How does a binder grip a surface where oily side chains lie among charged ones? It must cover the hydrophobic groups without stranding a charge away from water or a partner. A largely helical site on a PIN domain-containing protein from Algoriphagus poses this problem to a nanobody.

Target sequence: MASSYFLDSDVILDFLLKRLPFNIGAKQIFQLSFNHRVKIFVSSLAITNVHYICTKAVGKEESLLLLEELADLVKILSVGEKEIFSAMKSGFPDFEDAIQHFTALQDSQIEGIITRNTADFRKSKLPIYSPESFLALFK

Starting nanobody: QVQLVESGGGLVQAGGSLRLSCAASGIIDRIGVMAWYRQDPGKQRALVARIRRNGSTYYDDSVKGRFTISRDNAKNTVHLQMNSLKPEDTAVYYCNALDYLDLEYYWGQGTQVTVSS

Backbone model:
């Protein structure tokens, strides 16, 4: 059975916008998903943030096309009232990262969070991986 | 990488039909959206039709109702059925595909379609 991980929006952007040098690891993570080696979960909040930034970089039409292609590689988790209120009370340094953390907790199959900002998730109850440390699990 | 090879172009009288085909080869298991573009002399390539892996389609207004794009994901081929052809459809038609893991667009060599009055 493929293991499940939650992915932060910056790693999605690294992949879609080819942001060097980070896109190399991001591509490898999505290649694992494509090959059914892992299941990748993202939040609905991350999707909206990714759309906003991608639209500025490549325009609306291309941004939506890239998101449609991404949807084949990920499972989207809804951000609801419970995640928002939990984030408000959490003491995380960054409110958006708190929302991501509580969204990841919705699904007990999720074994960790992949993010470039591991320090921002120091309060997380899930294991936190950089892209590099995550990929090391598959070497 | 991905190589695209078009076929099915040619000369046809107005009101006639042609079917364009495009076969992908190389690293083909990660082809996302595929499309047909056309180019008039002296102009830039313009999108004619686009199809995603899930079958969702888009058509330029000038070809809606006359052209149908389809794809066979198992063979990584895309087709353009062109009906009710008009002289203004005369162009070089190019196959286009996205490799969605490299996020690179690939182009075929083009095939000439000529519609005579």
């Amino acid at each position: 059975m493929a293991s499940s991980y939650f992915l932060d929006s910056d790693v999605i952007l690294d992949f879609l916008l080819k942001r060097l040098p980070f896109n190399i690891g991001a591509k490898q993570i999505f290649q694992l998903s494509f090959n059914h080696r892992v299941k990748i979960f993202v939040s609905s909040l991350a999707i909206t943030n990714v759309h906003y930034i991608c639209t500025k970089a490549v325009g609306k039409e291309e941004s939506l096309l890239l998101l449609e292609e991404l949807a084949d590689l990920v499972k989207i988790l809804s951000v609801g009232e419970k995640e928002i209120f939990s984030a408000m009370k959490s003491g995380f340094p960054d409110f958006e990262d708190a929302i991501q953390h509580f969204t990841a907790l919705q699904d007990s199959q999720i074994e960790g969070i992949i993010t470039r900002n591991t320090a921002d998730f120091r309060k997380s109850k899930l294991p936190i991986y950089s892209p590099e440390s995550f990929l090391a699990l598959f070497k | 990488q991905v190589q695209l090879v078009e076929s099915g172009g040619g000369l046809v009288q107005a009101g006639g039909s042609l079917r364009l085909s495009c076969a992908a080869s190389g690293i083909i298991d990660r082809i996302g959206v595929m499309a047909w573009y056309r180019q008039d002399p002296g102009k830039q390539r313009a999108l004619v039709a686009r199809i995603r892996r899930n079958g969702s389609t888009y058509y330029d207004d000038s070809v809606k109702g006359r052209f149908t794009i389809s794809r066979d994901n198992a063979k990584n081929t895309v087709h353009l059925q062109m009906n009710s052809l008009k002289p203004e459809d005369t162009a070089v038609y190019y196959c286009n595909a996205l490799d969605y893991l490299d996020l690179e667009y690939y182009w075929g060599q083009g095939t000439q379609v000529t519609v005579s009055s």

All structures and outcomes here come from computed models of the complex, not from measurements. Residues are numbered sequentially along each chain, without an antibody numbering scheme. Each mutant is made from, and compared with, the baseline: the best design so far.

## Mutant 1

Q: In the binder's CDR3 loop, L101 rests against target Q31 and F34, while Y105 touches and hydrogen-bonds to target E62. What do L101A and Y105H do?

A: The mutant ranks far lower and has no reliable pose. Both side chains shrink, so lost contact is a plausible cause.

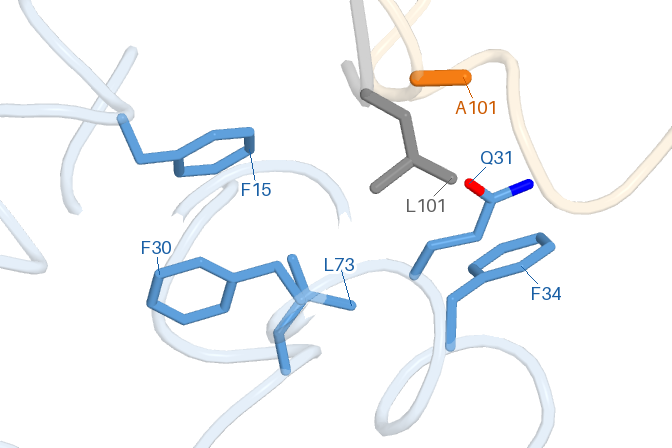
L101A laid onto the baseline's pose, with the old side chain gray, the new one orange, and target residues including Q31 and F34 blue. The close-ups each come from a single predicted structure, whose polar contacts are dashed; only those that persist from model to model count as bonds in the text.

## Mutant 2

Q: Binder E104 forms a salt bridge with target K18. What if E104W accompanies L101I, beside target Q31 and F34?

A: The calculation disfavors the pair, leaving its contacts uncertain. Tryptophan cannot keep the salt bridge and isoleucine branches differently from leucine; either could matter.

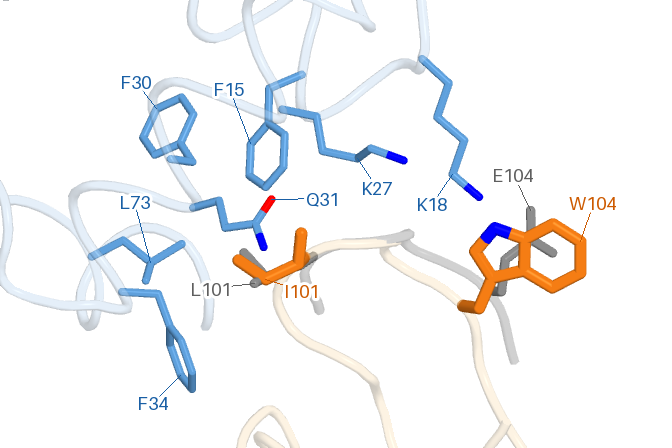
L101I and E104W near target K18, Q31 and F34.

## Mutant 3

Q: Binder L98 grazes target L65 and E69, and binder D102 pairs with target K27. How do L98I and D102G fare?

A: They are predicted to be very damaging, and no clear pose emerges. Glycine removes a charge and may loosen the loop, though L98I could contribute.

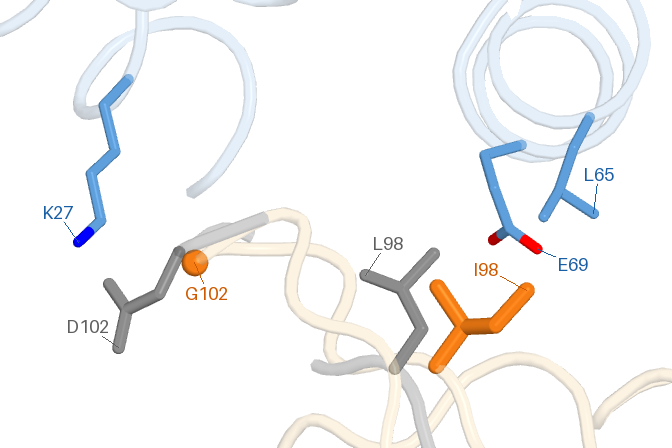
L98I and D102G with target K27, L65 and E69.

## Mutant 4

Q: What about L101I with D102F, replacing the binder residues that meet target Q31, F34 and K27?

A: This mutant ranks far below the baseline. Its placement is uncertain, but a phenyl ring seems a poor substitute for a carboxylate beside lysine.

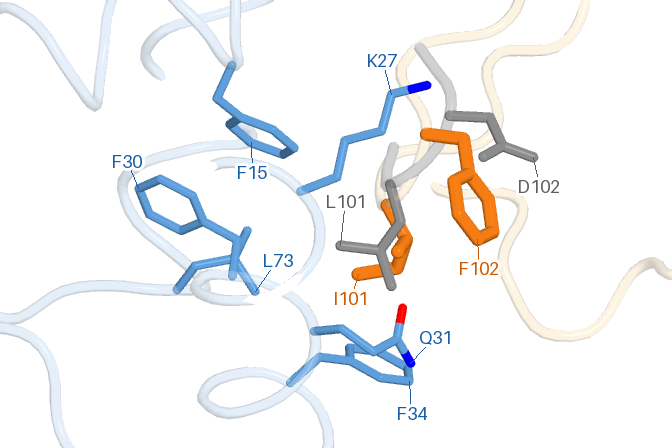
L101I and D102F near target K27, Q31 and F34.

## Mutant 5

Q: Binder R50, in CDR2, lies against target L65. What follows from R50H plus D102S, at the salt bridge to target K27?

A: The pair is strongly disfavored, with no dependable pose. The shorter side chains may fail to reach their former partners.

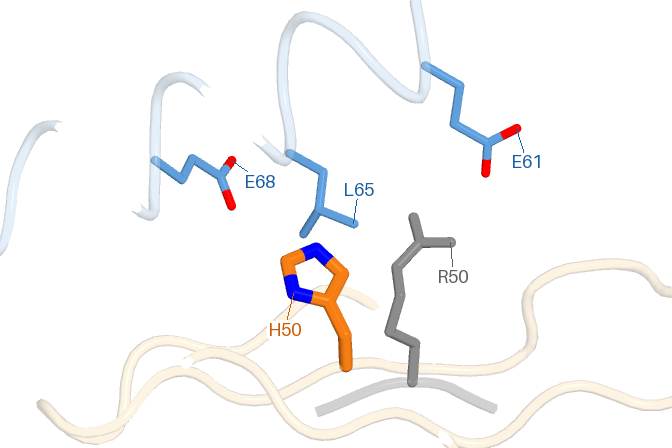
R50H with target E61, L65 and E68.

## Mutant 6

Q: Binder G32, in CDR1, brushes target E69. Binder L103 contacts target F15 and L16, and its backbone hydrogen-bonds to target K18. How do G32A and L103K rank?

A: They rank lower. The contacts are unresolved, but lysine may bring an unwelcome charge to a hydrophobic patch.

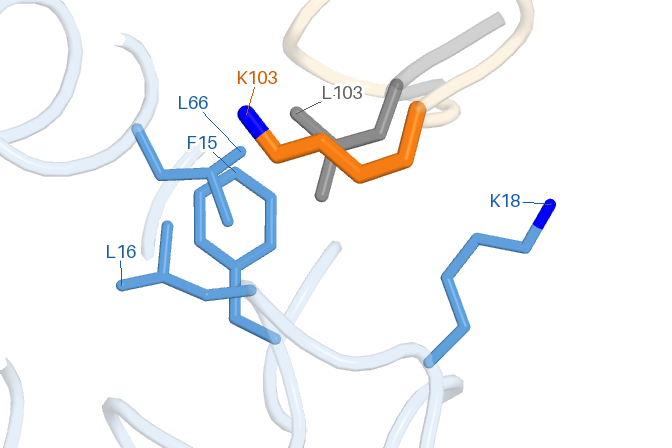
L103K with target F15, L16, K18 and L66.

## Mutant 7

Q: Binder D29 touches target F34, and binder Y105 hydrogen-bonds to target E62. What is the effect of D29V with Y105L?

A: It is predicted to be very harmful, and the binder cannot be placed reliably. Leucine's inability to make that hydrogen bond is one possible reason.

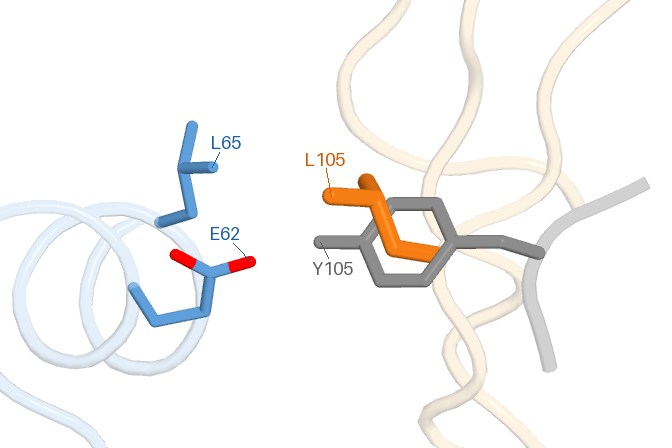
Y105L beside target E62 and L65.

## Mutant 8

Q: Binder R50 meets target L65, while binder L103 covers target F15 and L16. What happens with R50V and L103F?

A: The mutant ranks much lower, without a trustworthy pose. Both new residues are hydrophobic, which suggests that reach and shape matter as well as oiliness.

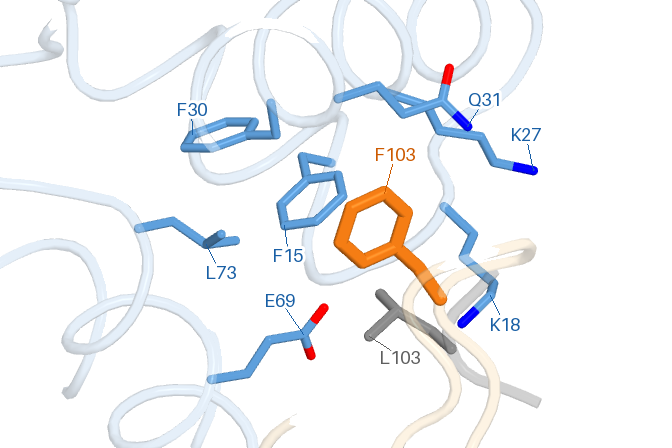
L103F with target residues including F15 and K18.

## Mutant 9

Q: Binder V33 sits against target L65, and binder L101 against target Q31 and F34. What comes of enlarging both, with V33L and L101F?

A: The calculation disfavors this and settles on no firm pose. Crowding at either position is conceivable.

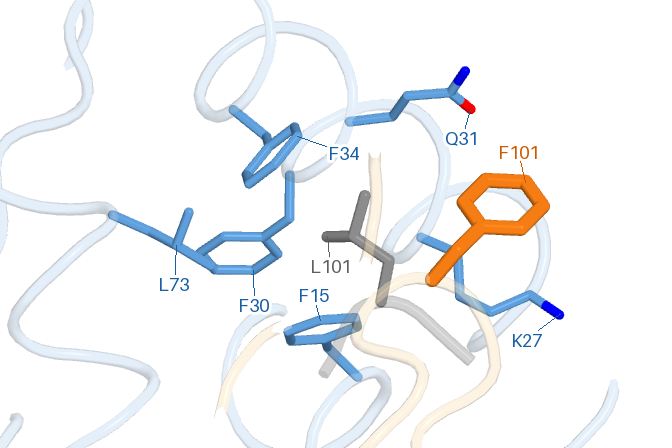
L101F near target F30, Q31 and F34.

## Mutant 10

Q: Binder Y100 leans on target F34 and L73. What does Y100D do alone?

A: It is predicted to be damaging. The new contacts are unclear, but trading a ring for a small charged group probably sacrifices hydrophobic packing.

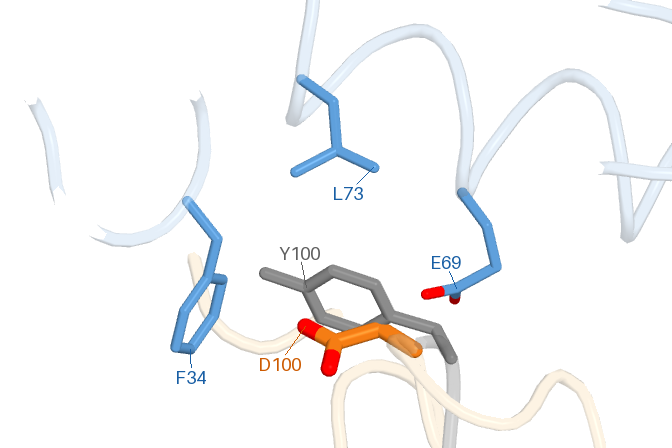
Y100D with target F34, E69 and L73.

## Mutant 11

Q: How does L101I, facing target Q31 and F34, combine with Y105L, facing target E62?

A: The combination ranks far lower and lacks a credible pose, so the starting design remains the baseline. Altered packing and a lost hydrogen bond may both contribute.

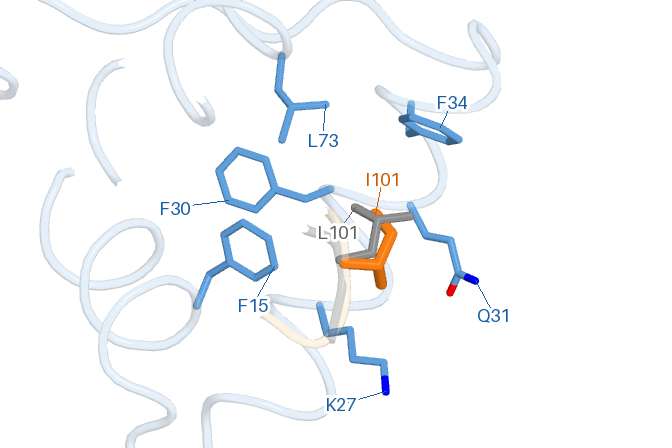
L101I near target F30, Q31 and F34.

## Mutant 12

Q: Binder R30 touches target F34 and lies close to target K27, another positive residue. What does R30Y do?

A: It ranks far higher and becomes the baseline. Y30 packs against target F34 and L73. Binder Y100 leaves target F34, gaining contact with F15 and hydrogen bonds to the backbone of L66 and L70. Relieving charge repulsion and adding a ring probably both help. The salt bridge from binder D102 to target K27 disappears, so it seems dispensable here.

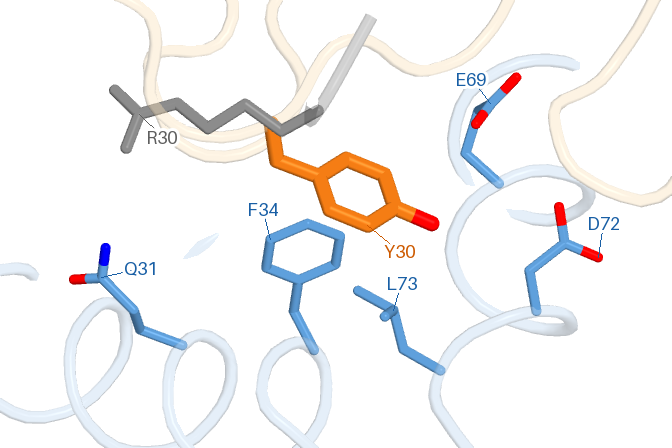
R30Y with target residues including F34 and L73.

## Mutant 13

Q: Binder V33 touches target L65, and its backbone hydrogen-bonds to target E69. Binder Y100 now nestles among target F15, L16, L66, E69, L70 and L73. How do V33I and Y100F fare?

A: They are predicted to be advantageous, and both join the baseline. I33 adds packing against target E69, while F100 keeps the same neighbors without tyrosine's hydrogen bonds. Binder D102 regains target K27, and binder R53 loses contact with target F34. Better nonpolar fit may explain the gain, though neither replacement is tested alone.

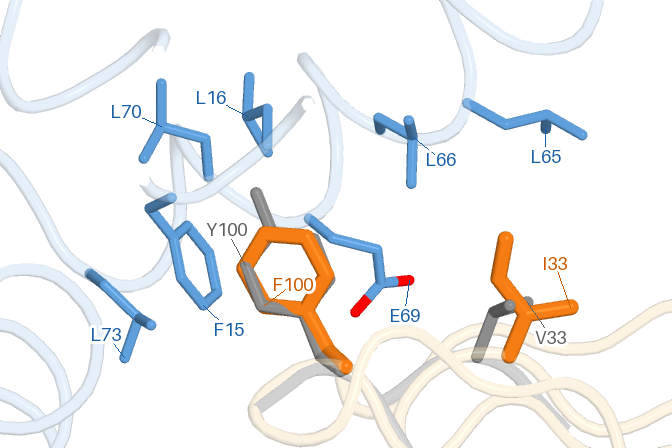
V33I and Y100F amid target F15, L16, L65, L66, E69, L70 and L73.

## Mutant 14

Q: Binder F100 occupies that mostly hydrophobic pocket, and binder L103 contacts target F15, L16 and K18. What about F100W with L103E?

A: The calculation strongly disfavors them, and the baseline stands. No reliable pose shows why, but tryptophan may be too bulky, or glutamate too polar.

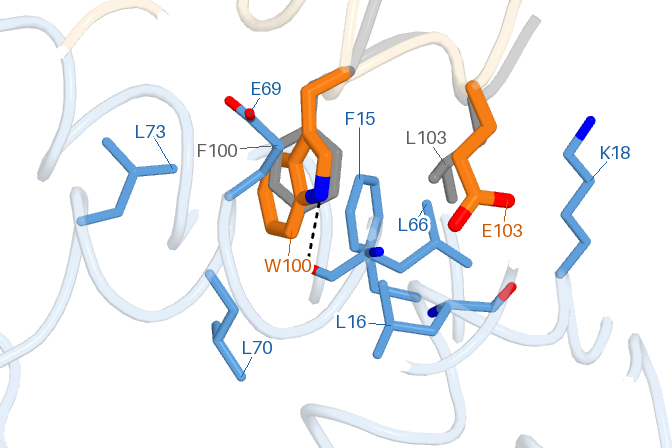
F100W and L103E near target F15, L16, K18 and L73.

## Mutant 15

Q: Binder G32 only skims target E69, and binder S56, in CDR2, has no consistent target partner. What do G32A and S56T do?

A: The mutant ranks higher, and both replacements are kept. A32 packs against target E69, while binder I33 loses its backbone hydrogen bond to that residue. The added methyl at 32 may fill a gap, though S56T could contribute. This also hints that L103K is the liability in mutant 6, albeit on a different baseline.

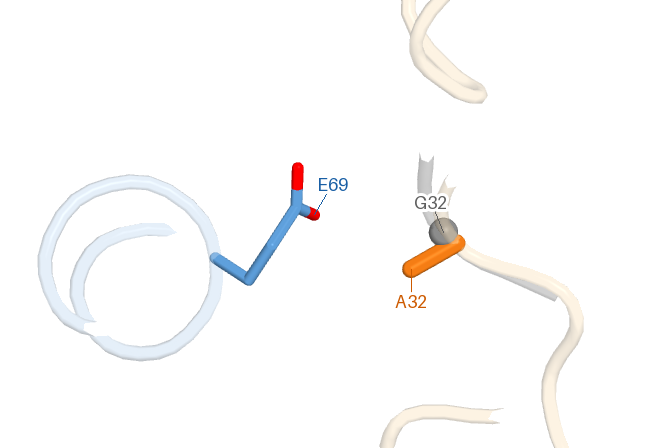
G32A beside target E69.

## What this target wants

The best design carries R30Y, G32A, V33I, S56T and Y100F. It ranks far above the start, with a confidently predicted interface.

Its sequence: QVQLVESGGGLVQAGGSLRLSCAASGIIDYIAIMAWYRQDPGKQRALVARIRRNGTTYYDDSVKGRFTISRDNAKNTVHLQMNSLKPEDTAVYYCNALDFLDLEYYWGQGTQVTVSS

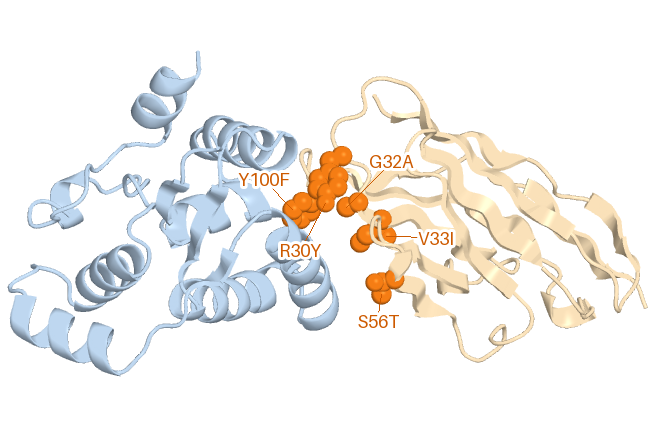
The whole final complex, with the target pale blue, the binder pale orange and side chains that differ from the start as orange spheres.

The predictions favor a hydrophobic center. Binder F100 sits among target F15, L16, L66, L70 and L73, binder L101 covers target F30, Q31 and F34, and binder L103 covers target F15 and L16. Tyrosine at binder position 30, against target F34 and L73, is the clearest single gain. Modest nonpolar side chains at 32 and 33 add packing around target E69 and L65.

Around this center, the favored design matches charges. Binder D29 and D102 pair with target K27, binder E104 with target K18, and binder R52 with target E68, E69 and D72. Binder Y105 hydrogen-bonds to target E62, and binder R50 lies against target L65.

The predictions argue against arginine at binder position 30 and aspartate at 100. Every mutant altering binder R50 or residues 101 to 105 also ranks lower. Those replacements all come in pairs, so individual blame is uncertain, but the calculations favor leaving these residues as they are.